Scientist: The target is citrate lyase holo-[acyl-carrier protein] synthase, with this sequence: MDGSTTPVPVTLEQMLAAREERVRSQQAALAAHGLPLLSLTLVAPGPVKDSAALREVFCVALERLEALCREHGWRIAACRAWRQVTGCEALLAIDADAVQLKRAAVALEDTHALGRLWDLDVLGPDGRSLSRTALGLAPRRCLVCDEAAHACARSRAHPLEQLQAAMARLLENHRHAAVC

The starting minibinder has 63 residues: GLSEEDKNLIKRAIELLESQNANFKEVYKILSQITDEEVKEALKQSLENGEMSTDFFEDILEP

A model of the two together, with the target as the first chain:
């Protein structure tokens, strides 16, 4: 469907500018709704942050977030999604308890086949991010193995090519499970 | 493990990342001062991957 995009590498400066725009959008959404926010971005190793594959990973995340909210009876008051060269992003204002939302988001990250490619950040109505550590939750897992991501990163256990191959493999495995 | 100087730099980066008016260029500048090269690169990669929360930075501080 959307296979016409040529990969466009991005710089760290572009990624930082995208983060600044994201903060402004979050502030506006908090002012408008006064509800916890869920901010979705992708974990994409390497300089290419927008591709047909990554857009597919993003769409699955949105479908799962909608299903997650339905399962818990949480109303989605607002949902914005956009595509950028720096990666697809979404911002949802959700009528839920912020801690319950964070726990559910972490569970989705930890148990879904594509979950290690998602970064589901939850902000309370006060604008502060809720962390896994503050809630006593396990750290994020590595893309390649079952170890903590930070431990593998510190030891440089996996080169970039291996991380990118793992991402491709996670998506291929998900595609096969969804068709079969 | 991490030197006390490197730990303090990471804590300063966390404080800036939690700030709603964060200057993300300043975060990068702080990370560039880290002397443990493996940790420096891991934290820079986290920013390059677009990670929103400070979870990764806080996990690096764990013993």
């Amino acid at each position: 469907m959307d296979g016409s995009t040529t990969p466009v590498p991005v710089t760290l400066e572009q990624m930082l500018a995208a983060r600044e725009e994201r903060v402004r959008s979050q502030q506006a959404a908090l002012a408008a709704h006064g509800l916890p926010l869920l901010s979705l971005t992708l974990v994409a190793p390497g300089p290419v942050k927008d591709s047909a594959a990554l857009r597919e990973v993003f769409c699955v995340a949105l479908e799962r977030l909608e299903a997650l909210c339905r399962e818990h009876g949480w109303r989605i008051a607002a949902c914005r999604a956009w595509r950028q060269v720096t990666g697809c992003e979404a911002l949802l204002a959700i009528d839920a308890d912020a801690v319950q939302l964070k726990r559910a988001a972490v569970a989705l990250e930890d148990t879904h086949a594509l979950g290690r490619l998602w970064d589901l950040d939850v902000l309370g109505p006060d604008g502060r991010s809720l962390s896994r550590t503050a809630l006593g939750l396990a750290p994020r897992r590595c893309l390649v193995c079952d170890e903590a991501a930070h431990a593998c990163a510190r030891s440089r256990a996996h080169p970039l090519e291996q991380l990118q191959a793992a991402m491709a493999r996670l998506l291929e495995n998900h595609r096969h499970a969804a068709v079969c | 493990g991490l030197s006390e100087e490197d730990k303090n730099l990471i804590k300063r980066a966390i404080e800036l990342l939690e700030s709603q008016n964060a200057n993300f260029k300043e975060v990068y500048k702080i990370l560039s001062q880290i002397t443990d090269e493996e940790v420096k690169e891991a934290l820079k990669q986290s920013l390059e991957n677009g990670e929103m929360s400070t979870d990764f930075f806080e996990d690096i501080l764990e013993p």

What is the site like?

Colleague: The target offers a helical stretch carrying M15, L16, R19 and E20, acidic strand residues D119 and D121, and loop segments around P45 and S131. It also has many basic side chains, including K102, R128, R132, R140 and R154. Every structure and effect here comes from a computed assessment of the interface, not from measurement. The starting binder, which has no reliable placement on the target, is our first reference, meaning the best design so far.

Scientist: How does binding shift, if at all, with G50D?

Colleague: It isn't predicted to shift. A flexible loop glycine in the binder becomes an acid, but the placement stays uncertain, so the swap is left behind.

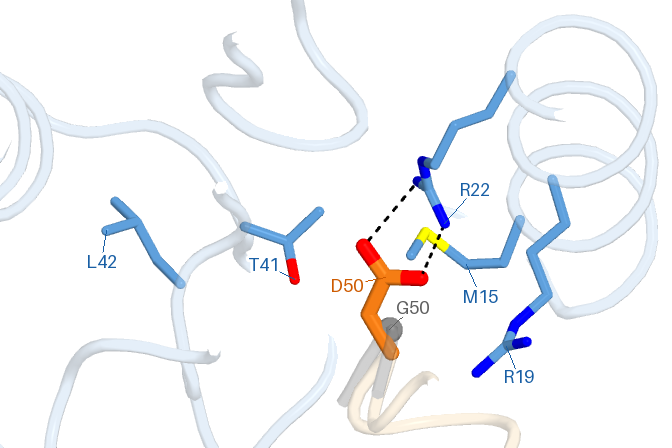
G50D with target M15, R19 and R22, showing the old side chain in gray, the new one in orange and target residues in blue. The close-ups each come from a single predicted structure, whose polar contacts are dashed; some don't hold up in repeat predictions, and the text doesn't count them.

Scientist: Is D55Y worse at binding than the reference?

Colleague: Yes, it is predicted to be worse. The binder's fourth helix trades a small acid for a bulky aromatic. Losing negative charge may be costly at a site with so many basic residues, though there are no dependable contacts to confirm that.

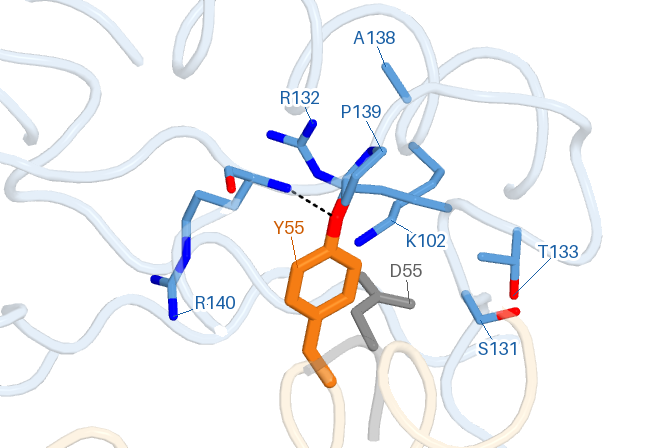
D55Y with target K102, R132 and R140.

Scientist: Is E38D/D55L an upgrade?

Colleague: No, a predicted downgrade. An acid in the binder's third helix shortens, and position 55 turns hydrophobic. This design also lacks a clear placement, and the effects of its two swaps can't be separated.

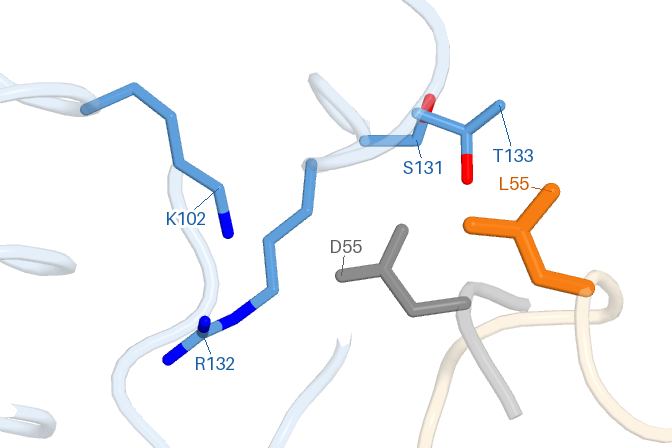
D55L with target K102, S131, R132 and T133.

Scientist: Should I expect A42S/G50W to leave binding intact, or change it?

Colleague: Expect a change for the worse. The binder gains a hydroxyl in its third helix and a large ring in place of the loop glycine. The modelled complex is too uncertain to show why that hurts.

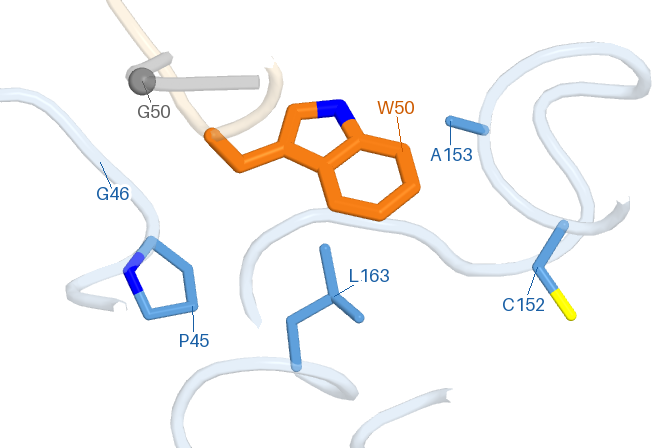
G50W with target P45, G46 and A153, with the old binder laid onto the new pose.

Scientist: If E58F/I60L were made, would it lose grip on the target?

Colleague: No, its predicted grip stays about the same. Contacts do emerge for the binder's fourth helix, with F58 against target S131 and L60 against target H150. They bring no overall advantage, so the starting design remains the reference.

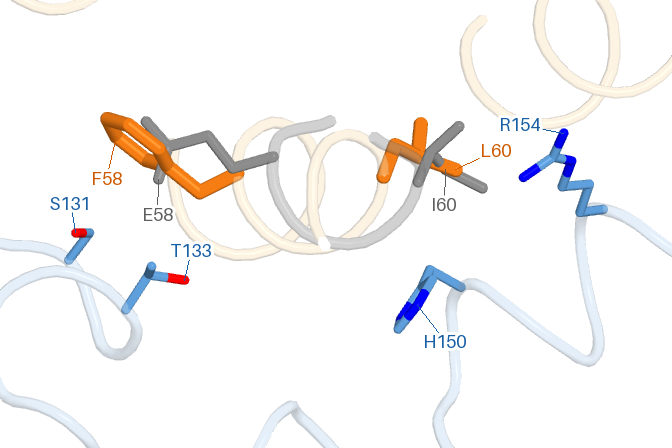
E58F/I60L with target S131, T133, H150 and R154.

Scientist: Which way, if any, does binding move with E38A/D55Q?

Colleague: It holds about level in the prediction. Binder A38 just grazes target R154. Binder Q55 lies against target S131 and R132, and hydrogen bonds to T133 and the R132 backbone. That suggests a polar amide suits this spot better than tyrosine or leucine, although the accompanying swap clouds the comparison. Neither swap is kept.

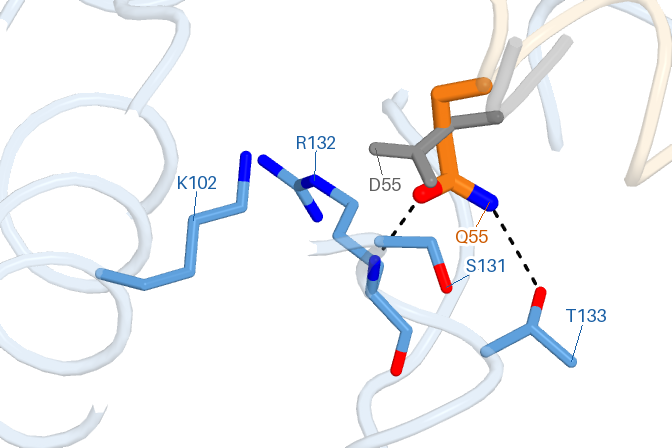
D55Q with target K102, S131, R132 and T133.

Scientist: Does E38K/N49E bind worse than the reference?

Colleague: Yes, the computed binding is worse. Both swaps are in the binder's third helix, one reversing a charge and the other adding an acid. With no trustworthy placement, the cause stays open.

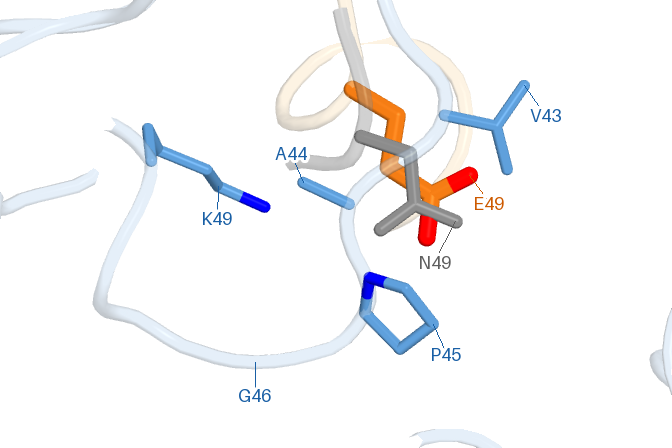
N49E with target A44, P45 and K49.

Scientist: Would Q45R be an upgrade?

Colleague: No, more of a sidegrade, as modelled. The binder's third helix gains a long, positive side chain, but the design still finds no definite position on the target. The reference stands.

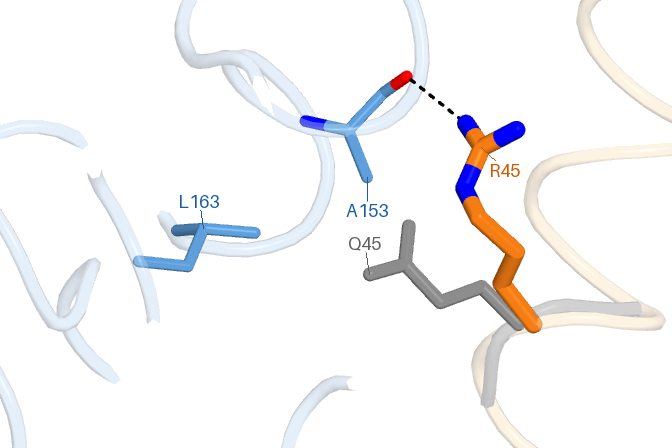
Q45R with target A153 and L163.

Scientist: Does E48S/I60K leave binding intact?

Colleague: It changes predicted binding for the worse. The binder loses an acid from its third helix and trades a hydrophobic side chain for a positive one in its fourth. Added positive charge might be unwelcome here, but there are no reliable contacts to test that idea.

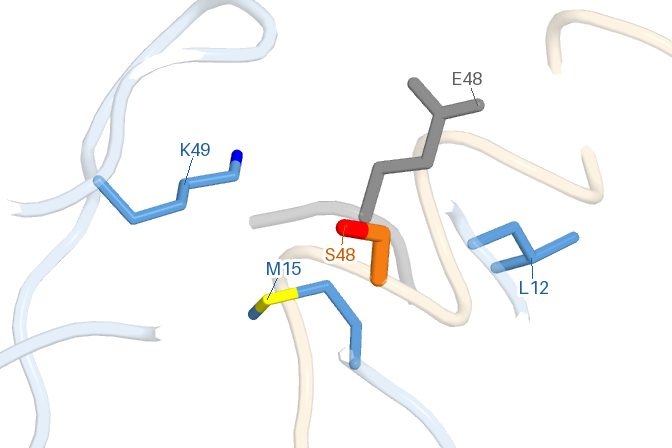
E48S with target L12, M15 and K49.

Scientist: Would L2M/T54V loosen the binder's grip?

Colleague: No, its grip is predicted to tighten. Where the starting design has no settled placement, this one rests V54, in its fourth helix, against target S131. Valine keeps threonine's branched shape but replaces the hydroxyl with a methyl, which may pack better there. Binder M2, in a loop, makes no lasting contact with the target. Still, neither swap is tested alone, so neither gets sole credit. Both enter the new reference.

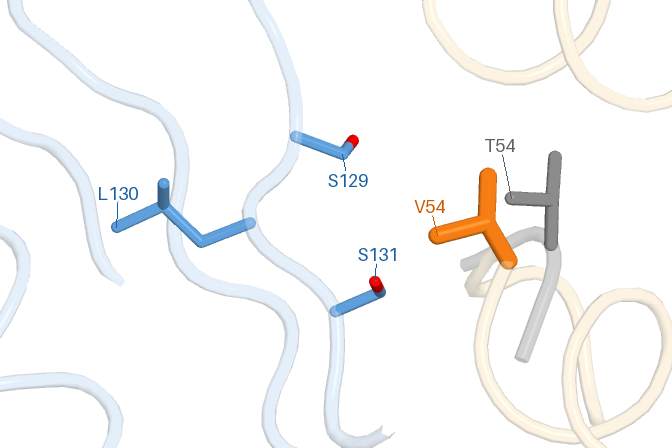
T54V with target S129, L130 and S131.

Scientist: From there, how does binding shift with D55F/I60L?

Colleague: It shifts sharply downward in the prediction. In the reference, binder D55 forms salt bridges with target K102 and R132 and hydrogen bonds to the R132 backbone, despite the target's acidic E109 nearby. Binder I60 sits against target H150 and R154. After the swaps, the binder can no longer be placed reliably.

A phenylalanine side chain can make none of those polar bonds, a plausible cause that fits the earlier setbacks with tyrosine and leucine and the tolerance of glutamine. I60L may contribute too, and both swaps are dropped.

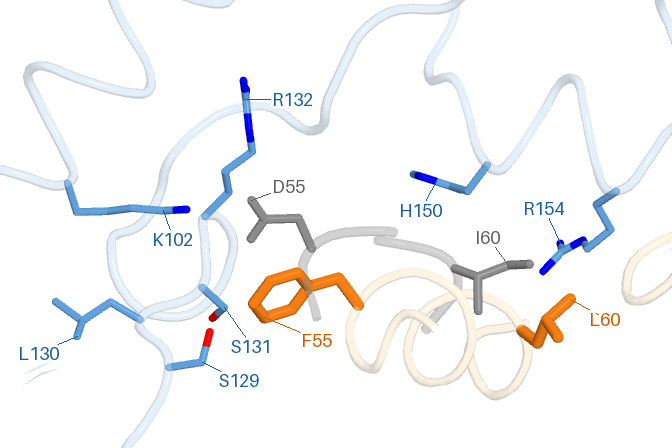
D55F/I60L with target K102, R132, H150 and R154.

Scientist: Is M52W/S53N worse at binding than the reference?

Colleague: No, it is predicted to be equivalent. In this binder loop, M52 lies against target M15 and R19 and hydrogen bonds through its backbone to D119, whereas W52 touches target L16. Binder N53 keeps a hydrogen bond to target D119 but lacks serine's backbone bond to it and its contact with D121.

Elsewhere, binder K25 gains a backbone hydrogen bond to target E20, and binder E41 gains packing and a salt bridge with target R156. Binder L17 loses its backbone bond to target R19, and binder F56 leaves target A149. Gains and losses seem to cancel, and the reference is unchanged.

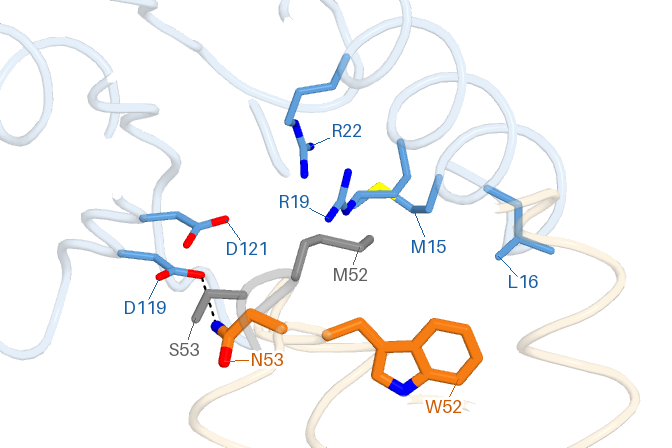
M52W/S53N with target M15, L16, R19, D119 and D121.

Scientist: Is E18K an upgrade?

Colleague: Yes, a predicted upgrade, and it joins the reference. The contacts don't explain it. E18, in the binder's first helix, forms a salt bridge with target R128, while K18 puts a positive charge near that same arginine. The backbone hydrogen bond from binder L17 to target R19 also disappears. A modelled salt bridge is evidently not always worth preserving.

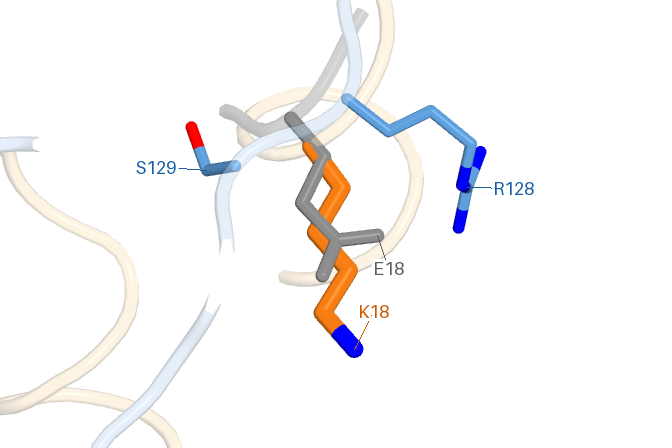
E18K with target R128 and S129.

Scientist: Should I expect S19M/E51T to preserve binding or alter it?

Colleague: Expect it to alter binding for the worse. Both positions are in binder loops. S19 only brushes target R128, and M19 finds no consistent partner. E51 rests against target V43, while T51 meets target D119 instead. Binder N49 also loses contact with target P45, and binder S53 loses its hydrogen bond to target D119. The region around position 51 may be disturbed, but the swaps aren't tested separately. Neither is kept.

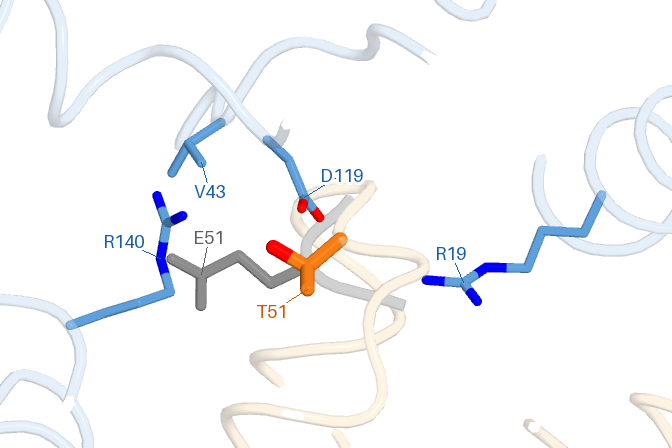
E51T with target R19, V43, D119 and R140.

Scientist: If Q20K/S53N were made, would it lose grip?

Colleague: No, its predicted grip tightens greatly, and both loop swaps are kept. Binder K20 retains glutamine's backbone hydrogen bond to target Q27, but leans on target D126 instead of Q27 and G127. Lysine may suit that acidic neighbor, though no salt bridge appears. Where binder S53 hydrogen bonds only to target D119, N53 bonds to both R19 and D119 and fits against D119 and D121. Its amide can donate and accept hydrogen bonds, a plausible match for an acid and an arginine.

Binder K25 also gains a backbone bond to target E20, while binder E38 and N49 gain contacts with target R154 and A44, respectively. Since S53N brings no net gain alongside M52W, the benefit could come from Q20K, from the pairing, or from S53N in this different setting.

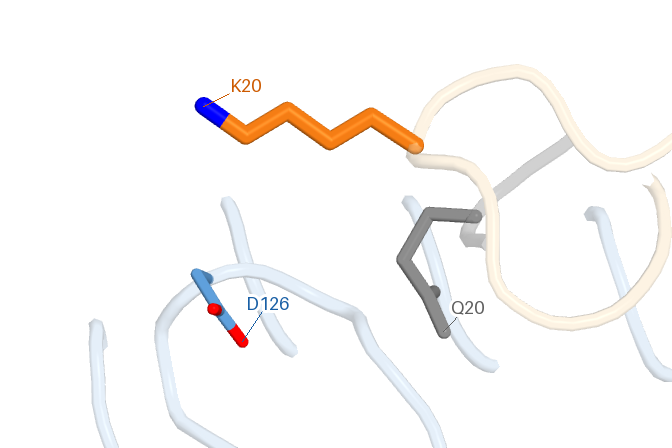
Q20K with target D126, with the old binder laid onto the new pose.

Scientist: Which design is best overall?

Colleague: The one carrying L2M/E18K/Q20K/S53N/T54V. It is predicted to bind far better than the start, with a confidently modelled interface. Its sequence is: GMSEEDKNLIKRAIELLKSKNANFKEVYKILSQITDEEVKEALKQSLENGEMNVDFFEDILEP

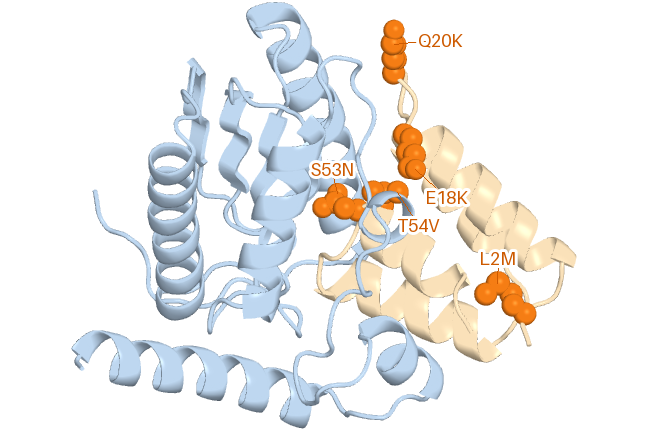
The whole final complex, with the target in pale blue, the binder in pale orange and side chains that differ from the start as orange spheres.

Scientist: So what does this target want from a binder?

Colleague: The predictions favor a fourth helix that combines acids with nonpolar packing. Binder D55 pairs with target K102 and R132, and binder E58 and D59 hydrogen bond to target S131 and the R140 backbone, respectively. A compact V54 on the binder meets target S129 and S131, while binder F56 and I60 lie against target H150.

In the preceding loop, the favored design has an acid at 51 paired with target R140, methionine at 52 against target M15 and R19, and an amide at 53 linking target R19 and D119. Further along the interface, the binder's aromatic F24 and Y28 cover target L16, and binder K20 sits by target D126. Many of these roles rest on modelled contacts alone. Lysine at binder position 18 is favored as a single swap, though for no visible reason.

The clearest thing to avoid is an aromatic or hydrophobic side chain at binder position 55, since every such design has weaker predicted binding. More tentatively, the predictions also discourage changes that break the hydrogen bond from binder position 53 to target D119.